# Reviewing an antibody Fv against a PAS domain S-box protein

The starting design was an antibody Fv, modelled across a helical patch and the neighbouring strands of a PAS domain S-box protein.

Target sequence: MLELAVVMNAQGVVEEWTPPAVEFFGFSAEEAVGKSLGDLIVPEALRPYHDMGFKRYVQTRQAHCVGFVVEIEALHKDGRLVPIEMKILPTEASEDLLFQAHIRRLTPES

Starting design: VH: EVQLVESGGGLIQPGGSLRLSCAASGLTSSNSLMHWVRQAPGKGLEWVSVLVDERLIKYADSVKGRFTISRNNSKNTLYLQMNSLRAEDTAIYYCARHKDLSDTSWGQGTLVTVSS VL: DIQMTQSPSSVSASVGDRVTITCRASQGINDFLAWYQQKPGKAPQLLIYAADELQSGVPPRFSGSGSGTDFTLTITSLQPEDFASYYCQQLNLLGRYTFGGGTKVEIK

Folding the sequences together gives this model.
Amino acid sequence: MLELAVVMNAQGVVEEWTPPAVEFFGFSAEEAVGKSLGDLIVPEALRPYHDMGFKRYVQTRQAHCVGFVVEIEALHKDGRLVPIEMKILPTEASEDLLFQAHIRRLTPES
Amino acid sequence: EVQLVESGGGLIQPGGSLRLSCAASGLTSSNSLMHWVRQAPGKGLEWVSVLVDERLIKYADSVKGRFTISRNNSKNTLYLQMNSLRAEDTAIYYCARHKDLSDTSWGQGTLVTVSS
Amino acid sequence: DIQMTQSPSSVSASVGDRVTITCRASQGINDFLAWYQQKPGKAPQLLIYAADELQSGVPPRFSGSGSGTDFTLTITSLQPEDFASYYCQQLNLLGRYTFGGGTKVEIK
Repeated sequence: MLELAVVMNAQGVVEEWTPPAVEFFGFSAEEAVGKSLGDLIVPEALRPYHDMGFKRYVQTRQAHCVGFVVEIEALHKDGRLVPIEMKILPTEASEDLLFQAHIRRLTPES
Repeated sequence: EVQLVESGGGLIQPGGSLRLSCAASGLTSSNSLMHWVRQAPGKGLEWVSVLVDERLIKYADSVKGRFTISRNNSKNTLYLQMNSLRAEDTAIYYCARHKDLSDTSWGQGTLVTVSS
Repeated sequence: DIQMTQSPSSVSASVGDRVTITCRASQGINDFLAWYQQKPGKAPQLLIYAADELQSGVPPRFSGSGSGTDFTLTITSLQPEDFASYYCQQLNLLGRYTFGGGTKVEIK
């Protein structure tokens, strides 16, 4: 199954939205860059949990090889939900604290 | 500040149905996670169901297909429709609300007893 | 599903004792873990959120630690009001919000 990556800053604001992300989520790069990733793809009631969890991860600056890993039902632009795993890791040796979000689709329960 | 009051519990025979209600007051009119949690006599807490929004609902395997969670936003009321009740569903049923990780509220519970 | 394995299931202790309770998640849950205290006939009350943050009004003798899969609740000097049952709960964003099996802290 396809895996994609996007880039965001320490506040969770999207800085790079790749062509695979456009196909997967429906948002164009123009729609996504400059927006909070949480606001784009996380259901509204779950946003406080996601945002607090990411903020705590950033503030601790943990250099874990596992990163900040969440499984969520993510929003497509058309409003449908897609179950994903999202693994967020800092970029290596960056003075600008940037993060890559590695996203893969999860198989729905049968 | 936020208060949750459950109602609708009682004595029912196996195979019967009940609808539990959870009335919320003192809300700040924001979306939140709503849960049903139950506790059988002398046992631990068991998560039953969560409502994230009307399209994102999860159930414990022990109740899936028999219980339905729902909400009436205009009344600030959460419901649990319980069908095909079994003796092992006997428990105190709590309603819980999570606005975020630190802001949680629990009701005092309503007792459901399933016995012949 | 994420299973929460809580131990011990019970502990007999005296006032002033140190009590340690552990929870292990079957997969990583970051710090999405809460600890609750429940007294007989009452609803659970939040003690600790985000694995290690004390809820407002909770005495500093309570502490939480851990991340990922292994978590600990510690009471450093047990008081008479601390004899209760304790539960962990995982709050994974997609998963089922399951509880540990509970720990009953009883007077020795």

All structures and outcomes here were computed rather than measured, with each mutation's effect inferred from a predicted complex. Numbering is sequential along each chain and follows no antibody scheme. Binder residues are marked VH or VL, and unmarked residues belong to the target.

On the helical side, VH Leu33 lay against Ala45, Leu46 and Tyr49, while VH His98, VH Asp100 and VH Leu101 gathered around Tyr49. On the strand side, VL Leu93 and VL Leu94 covered the stretch from Val70 to Ile72, and VH Lys58 formed a salt bridge with Glu73. VL Phe32 spanned the two regions, and VL Asp31, VL Asp52 and VL Glu53 all paired with Arg56. Each step was compared with the working design, meaning the best one up to that point.

## Step 1: VH H98S

VH H98S was predicted to bind better and became the working design. In CDR-H3, the histidine had rested against Tyr49 and hydrogen-bonded to it. Serine gave up the packing, kept a hydrogen bond and added another through its backbone. The small polar side chain may have allowed the loop to meet the tyrosine at a better angle.

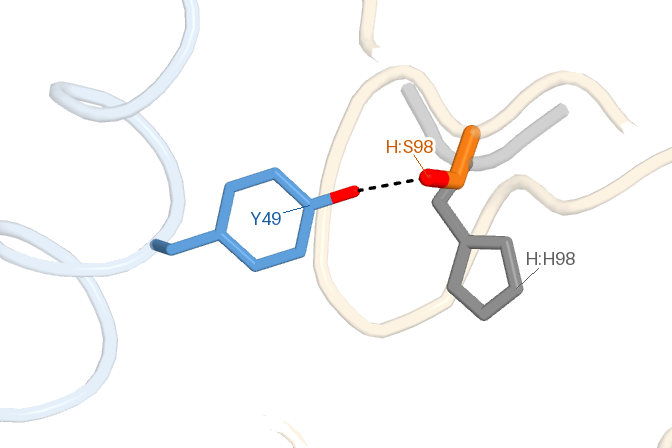
VH H98S beside target Tyr49, with the old side chain in gray, the new one in orange and the target in blue. Each close-up shows one of several predicted models, with close polar atoms joined by dashes; the description keeps to bonds found in a majority of the models.

## Step 2: VH K58Y and K99I

Together, VH K58Y and K99I left predicted affinity about the same and were not kept. Tyrosine in CDR-H2 reduced the Glu73 salt bridge to a glancing contact, while isoleucine in CDR-H3 only skimmed the target, as lysine had. The salt bridge therefore seemed dispensable, unless the two mutations offset each other.

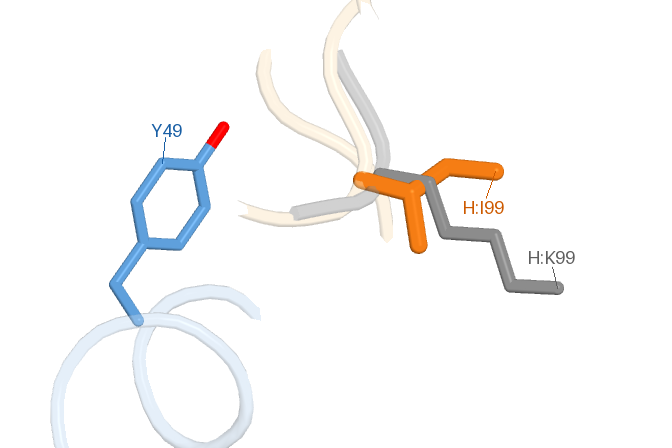
VH K99I shown with target Tyr49.

## Step 3: VH S32H and L33K

The CDR-H1 pair VH S32H and L33K ranked far worse and was dropped. Lysine still reached Tyr49 but lost the leucine's contacts with Ala45 and Leu46. Histidine made no lasting contact where serine had grazed Ala45, and the backbone hydrogen bond from VH Ser98 disappeared. Placing a charge against a nonpolar patch was a plausible cause, though the two effects were not separated.

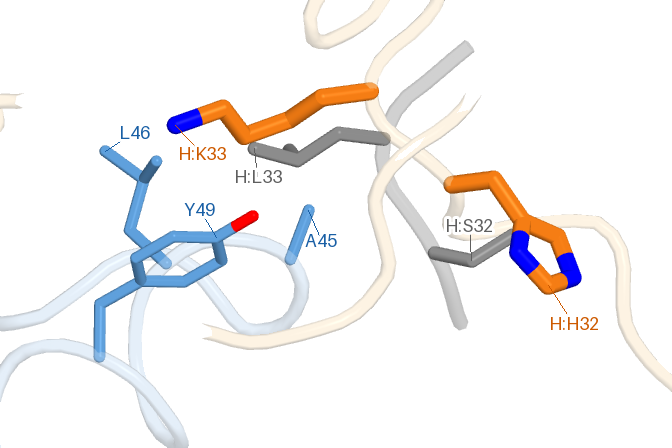
VH L33K and S32H with target Ala45, Leu46 and Tyr49.

## Step 4: VH S32Y and L33D

VH S32Y with L33D was expected to hurt badly and was discarded. The prediction gave no reliable placement for this variant, so its contacts could not be read. On chemical grounds, a short, charged aspartate would be a poor substitute for a leucine covering Ala45, Leu46 and Tyr49, but the bulky tyrosine may also have contributed.

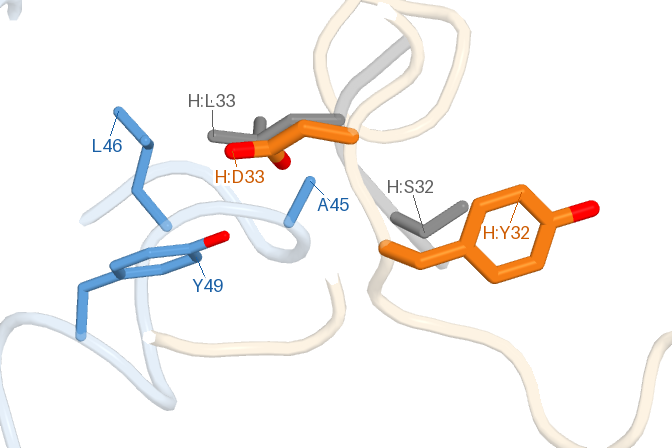
VH L33D and S32Y laid onto the earlier design's pose, with target Ala45, Leu46 and Tyr49.

## Step 5: VH L101F

Predicted affinity rose with VH L101F, which joined VH H98S in the working design. Phenylalanine met the same partners as leucine, Tyr49 and Met52. Aromatic rings sit well against tyrosine and methionine, so a fuller fit was the likely benefit. The gain came despite the loss of the VH Ser98 backbone hydrogen bond, suggesting that this bond was not essential.

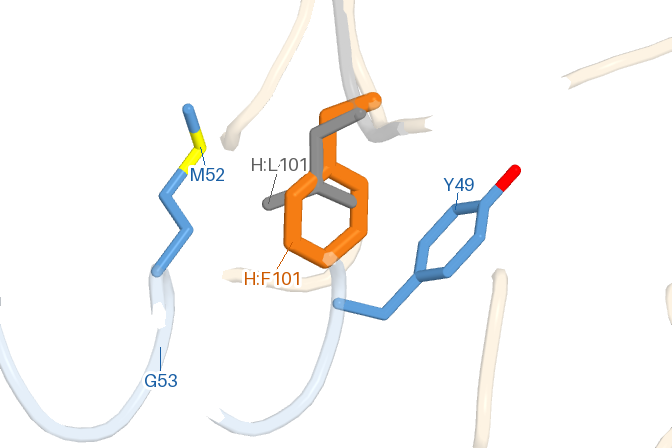
VH L101F with target Tyr49, Met52 and Gly53.

## Step 6: VH L33F and F101E

Combining VH L33F and F101E was predicted to destabilize the complex severely, and neither was retained. VH Phe33 touched Leu46 and Tyr49 but no longer Ala45. VH Glu101 stayed against Tyr49 and traded Met52 for a salt bridge with Arg56. The Fv shifted, losing the packing of VH Asn31 against Glu44 and VH Val52 against Leu46, along with the VH Ser98 hydrogen bond. The new charge pair evidently did not compensate, and either mutation could have driven the shift.

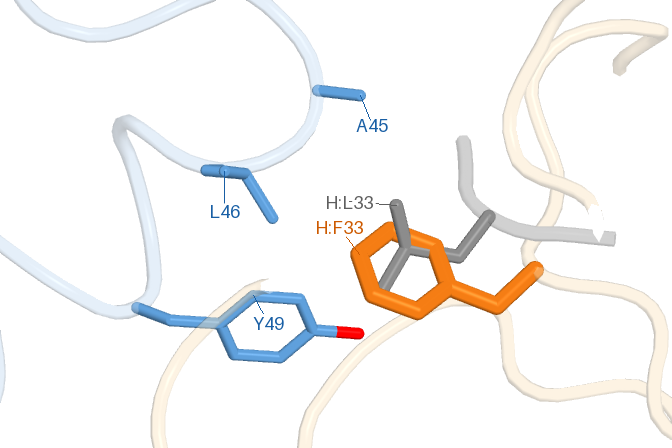
VH L33F with target Ala45, Leu46 and Tyr49.

## Step 7: VL A50D and L93Y

With VL A50D and L93Y, predicted affinity fell sharply, so the working design stood. In CDR-L3, leucine had nestled among Tyr49, His50, Val70 and Ile72, whereas tyrosine merely brushed Glu71, perhaps being too large for that space. In CDR-L2, aspartate remained against Arg56 but lost the backbone hydrogen bond and formed no salt bridge. Either loss may have mattered, and added CDR-H3 contacts did not rescue the pair.

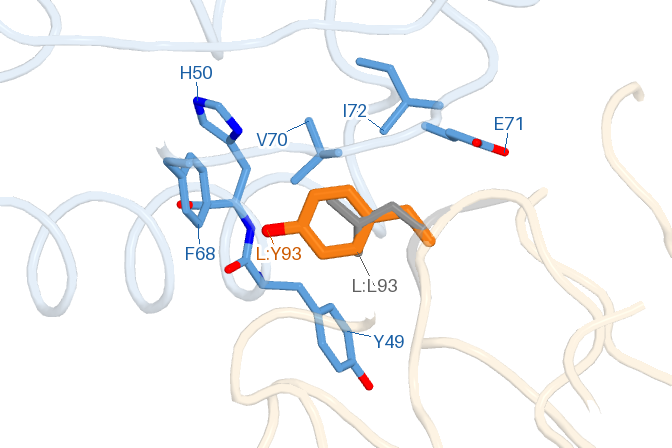
VL L93Y with target Tyr49, His50, Phe68, Val70, Glu71 and Ile72.

## Step 8: VH N31I and VL F32L

The variant carrying VH N31I and VL F32L was predicted to bind far worse and was set aside. Isoleucine kept the contact with Glu44 and added Ala45. In CDR-L1, leucine lost the ring's hold on Gly53, Phe68 and Val70 and only grazed Tyr49 and Met52. Other contacts rearranged, including the loss of the VH Ser98 hydrogen bond. Removing the ring looked the likelier cause, although it was never tested alone.

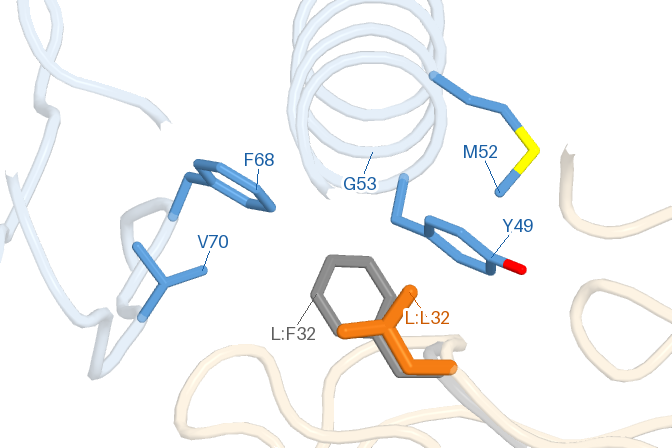
VL F32L with target Tyr49, Met52, Gly53, Phe68 and Val70.

## Step 9: VH D100F

VH D100F ranked far worse and was rejected. The backbone hydrogen bond to Tyr49 survived and the ring gained a contact with Pro48, while VH Asn31 no longer rested against Glu44. These modest changes did not explain so large a drop.

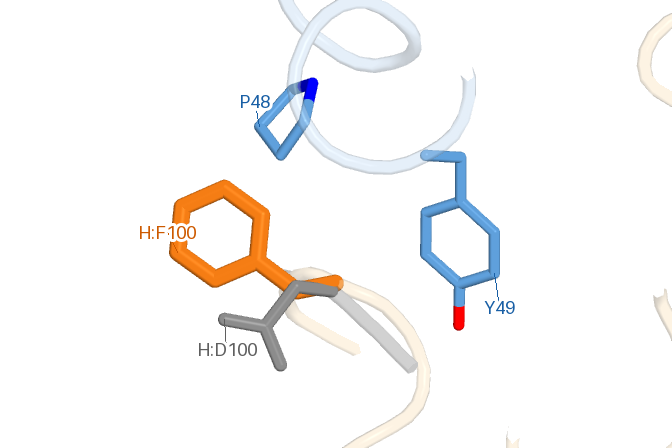
VH D100F with target Pro48 and Tyr49.

## Step 10: VL L91F

VL L91F made no clear difference to predicted binding, and the working design stayed as it was. The CDR-L3 leucine had made no consistent target contact, whereas phenylalanine reached Leu46 and Tyr49. That extra hydrophobic contact was not enough by itself.

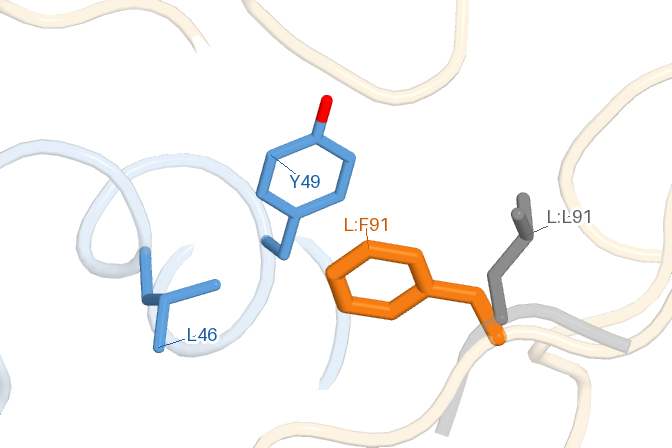
VL L91F with target Leu46 and Tyr49.

## Step 11: VL L91F and Y97T

Pairing VL L91F with Y97T was predicted to stabilize the complex, and both entered the working design. Phenylalanine again met Leu46 and Tyr49, while threonine stood clear of the target where tyrosine had brushed Leu46. VL Leu93 exchanged Tyr49 for Leu46 and gained backbone-to-backbone hydrogen bonds with Glu71 and Glu73.

Set against step 10, the threonine made the difference, possibly by giving CDR-L3 room to settle along the target strand. Whether it would have helped without VL Phe91 was not tested.

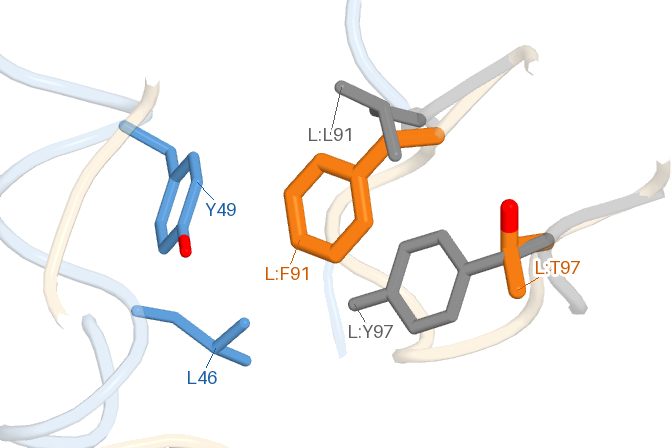
VL L91F and Y97T with target Leu46 and Tyr49.

## Step 12: VH L33Y and D53N

VH L33Y plus D53N was expected to hurt greatly and went no further. Tyrosine kept Leu46 and Tyr49 but lost Ala45, and asparagine lost a faint contact with Pro43. CDR-H2 also gave up packing against Leu46, Glu73 and Leu81, although CDR-L3 gained contacts. Every replacement of VH Leu33 had now accompanied a large drop, which suggested a close fit for leucine, though each came with a second mutation.

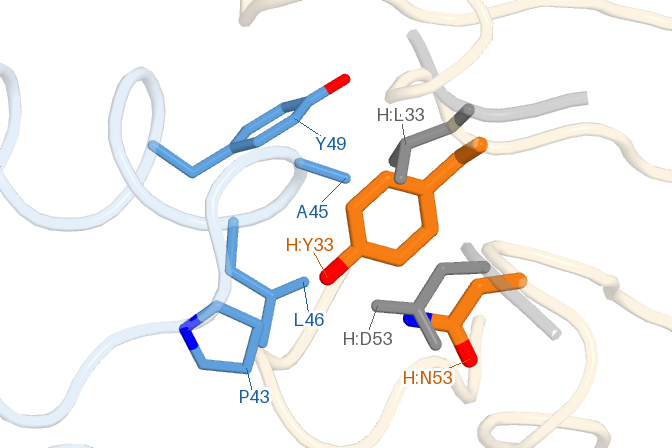
VH L33Y and D53N with target Pro43, Ala45, Leu46 and Tyr49.

## Step 13: VH S32D

Predicted affinity held about level with VH S32D, which was not adopted. Serine had only skimmed Ala45, and aspartate made no persistent contact. This tolerance hinted that VH position 33 was the greater problem in steps 3 and 4, although those steps had put larger residues at VH position 32.

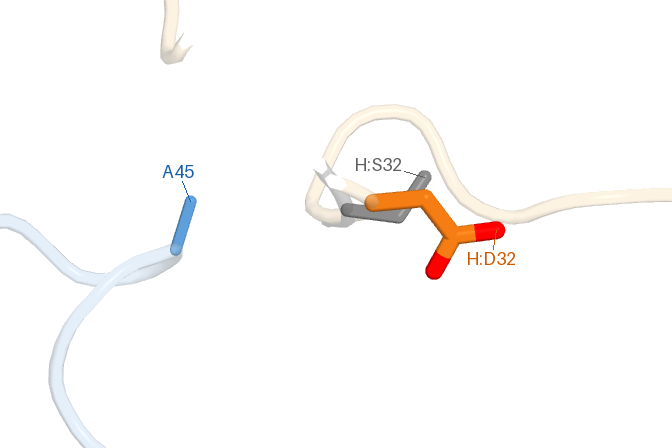
VH S32D with target Ala45.

## Step 14: VL D52Q

VL D52Q ranked about even with the working design and was left out. Glutamine lost the salt bridge to Arg56, and VL Asp31 and VL Ala50 also lost some contact with that arginine. Meanwhile, VH Phe101 switched from Met52 to Arg56. The remaining acidic neighbours probably made this one salt bridge expendable.

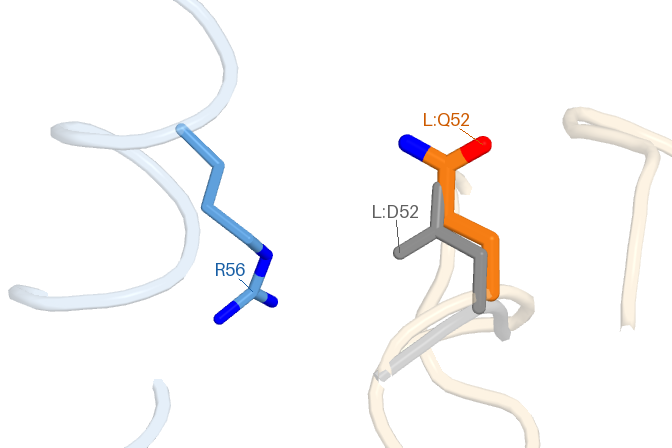
VL D52Q with target Arg56.

## Step 15: VH S98W

VH S98W was expected neither to help nor to hurt, so serine stayed. Tryptophan replaced the hydrogen bond to Tyr49 with a faint touch, and VL Phe91 lost contact with Leu46. Since so large a residue was tolerated, neither small size nor hydrogen bonding fully explained the earlier gain from serine.

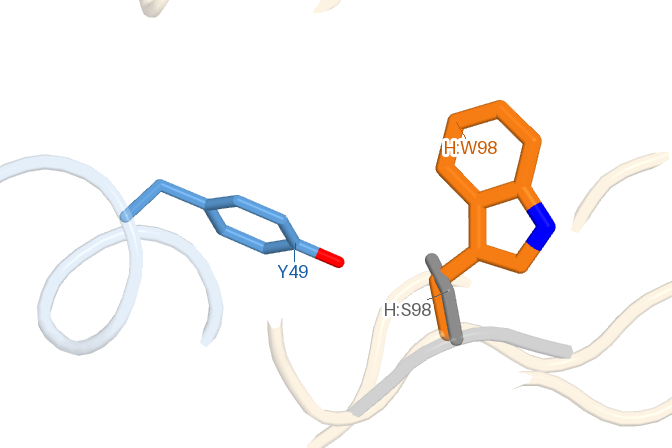
VH S98W with target Tyr49.

## Step 16: VH D100N

The VH D100N variant was predicted to bind about as well as the working design and was not carried forward. Asparagine preserved the backbone hydrogen bond to Tyr49, and VH Ser98 regained its own. The negative charge thus appeared unnecessary when the side chain stayed small and polar.

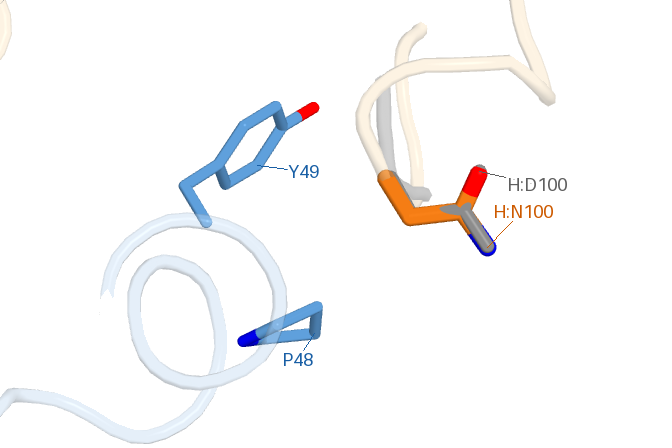
VH D100N with target Pro48 and Tyr49.

## Step 17: VH D100F

Tried again with VL Phe91 and VL Thr97 present, VH D100F lowered predicted affinity and was dropped. The ring lay against Pro48, Tyr49 and Met52, but the backbone hydrogen bond was gone. Tyr49 also lost its contacts with VH Leu33 and VH Ser98, while gaining one with VL Phe32. The contacts changed differently than in step 9, yet both outcomes suggested that a bulky hydrophobic residue suited this position poorly.

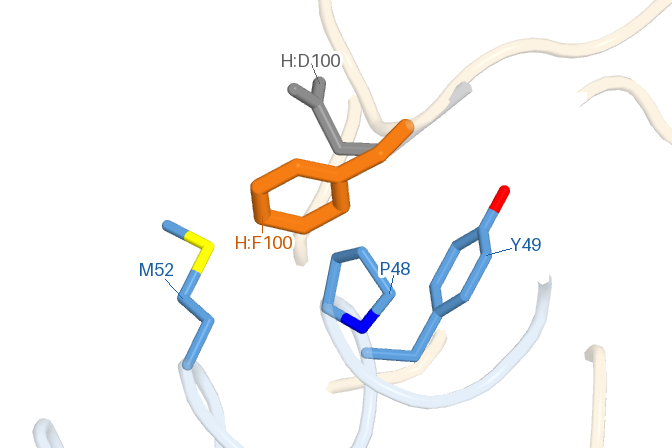
VH D100F with target Pro48, Tyr49 and Met52.

## Step 18: VL L93D

VL L93D was predicted to bind worse and was not kept. Leucine had contacted Leu46, His50, Val70 and Ile72 while its backbone paired with Glu71 and Glu73. Aspartate retained only a light touch on Glu71, and VL Leu94 lost packing against both glutamates. A carboxylate was probably ill suited to a largely hydrophobic site bordered by acidic residues.

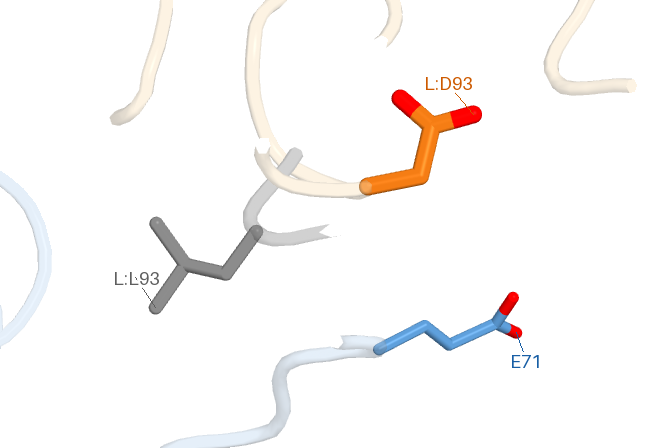
VL L93D with target Glu71, the old binder laid onto the new pose.

## The final design

The best design was the one from step 11, carrying VH H98S, VH L101F, VL L91F and VL Y97T. It ranked far better than the start, and its interface was predicted with confidence.

Final sequence: VH: EVQLVESGGGLIQPGGSLRLSCAASGLTSSNSLMHWVRQAPGKGLEWVSVLVDERLIKYADSVKGRFTISRNNSKNTLYLQMNSLRAEDTAIYYCARSKDFSDTSWGQGTLVTVSS VL: DIQMTQSPSSVSASVGDRVTITCRASQGINDFLAWYQQKPGKAPQLLIYAADELQSGVPPRFSGSGSGTDFTLTITSLQPEDFASYYCQQFNLLGRTTFGGGTKVEIK

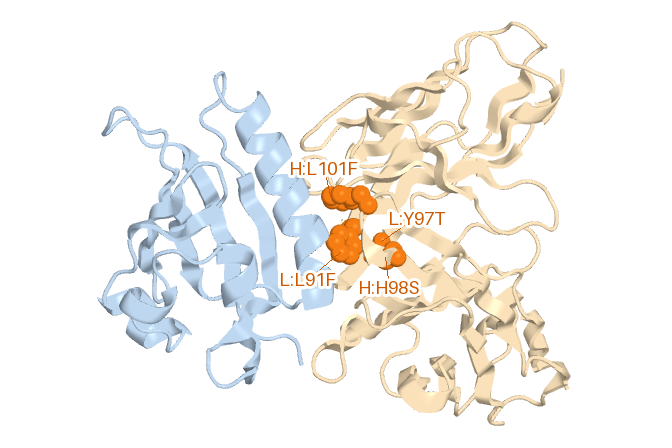
The whole final complex, with the target in pale blue, the binder in pale orange and the side chains that differ from the start as orange spheres.

## What this target wants from a binder

The predictions favored well-fitted hydrophobic side chains around Leu46, Tyr49, Met52 and the adjoining strand. The clearest cases, each supported by a single mutation, were phenylalanine at VH 101 and leucine at VL 93. Leucine at VH 33 and phenylalanine at VL 32 also appeared to carry the interface, on evidence from paired mutations only. Phenylalanine at VL 91 was favored when accompanied by threonine at VL 97.

Among the polar positions, the predictions preferred serine to histidine at VH 98, though tryptophan was tolerated, and accepted aspartate or asparagine at VH 100. The individual salt bridges from VH Lys58 and VL Asp52 seemed to matter less.

The predictions argued against charged or aromatic replacements for VH Leu33 and VL Leu93, against removing the rings at VL 32 and VH 101, and against phenylalanine at VH 100. Extra contacts alone were a poor guide to predicted affinity, so each new one should be weighed against what it displaces around Tyr49 and along the strand.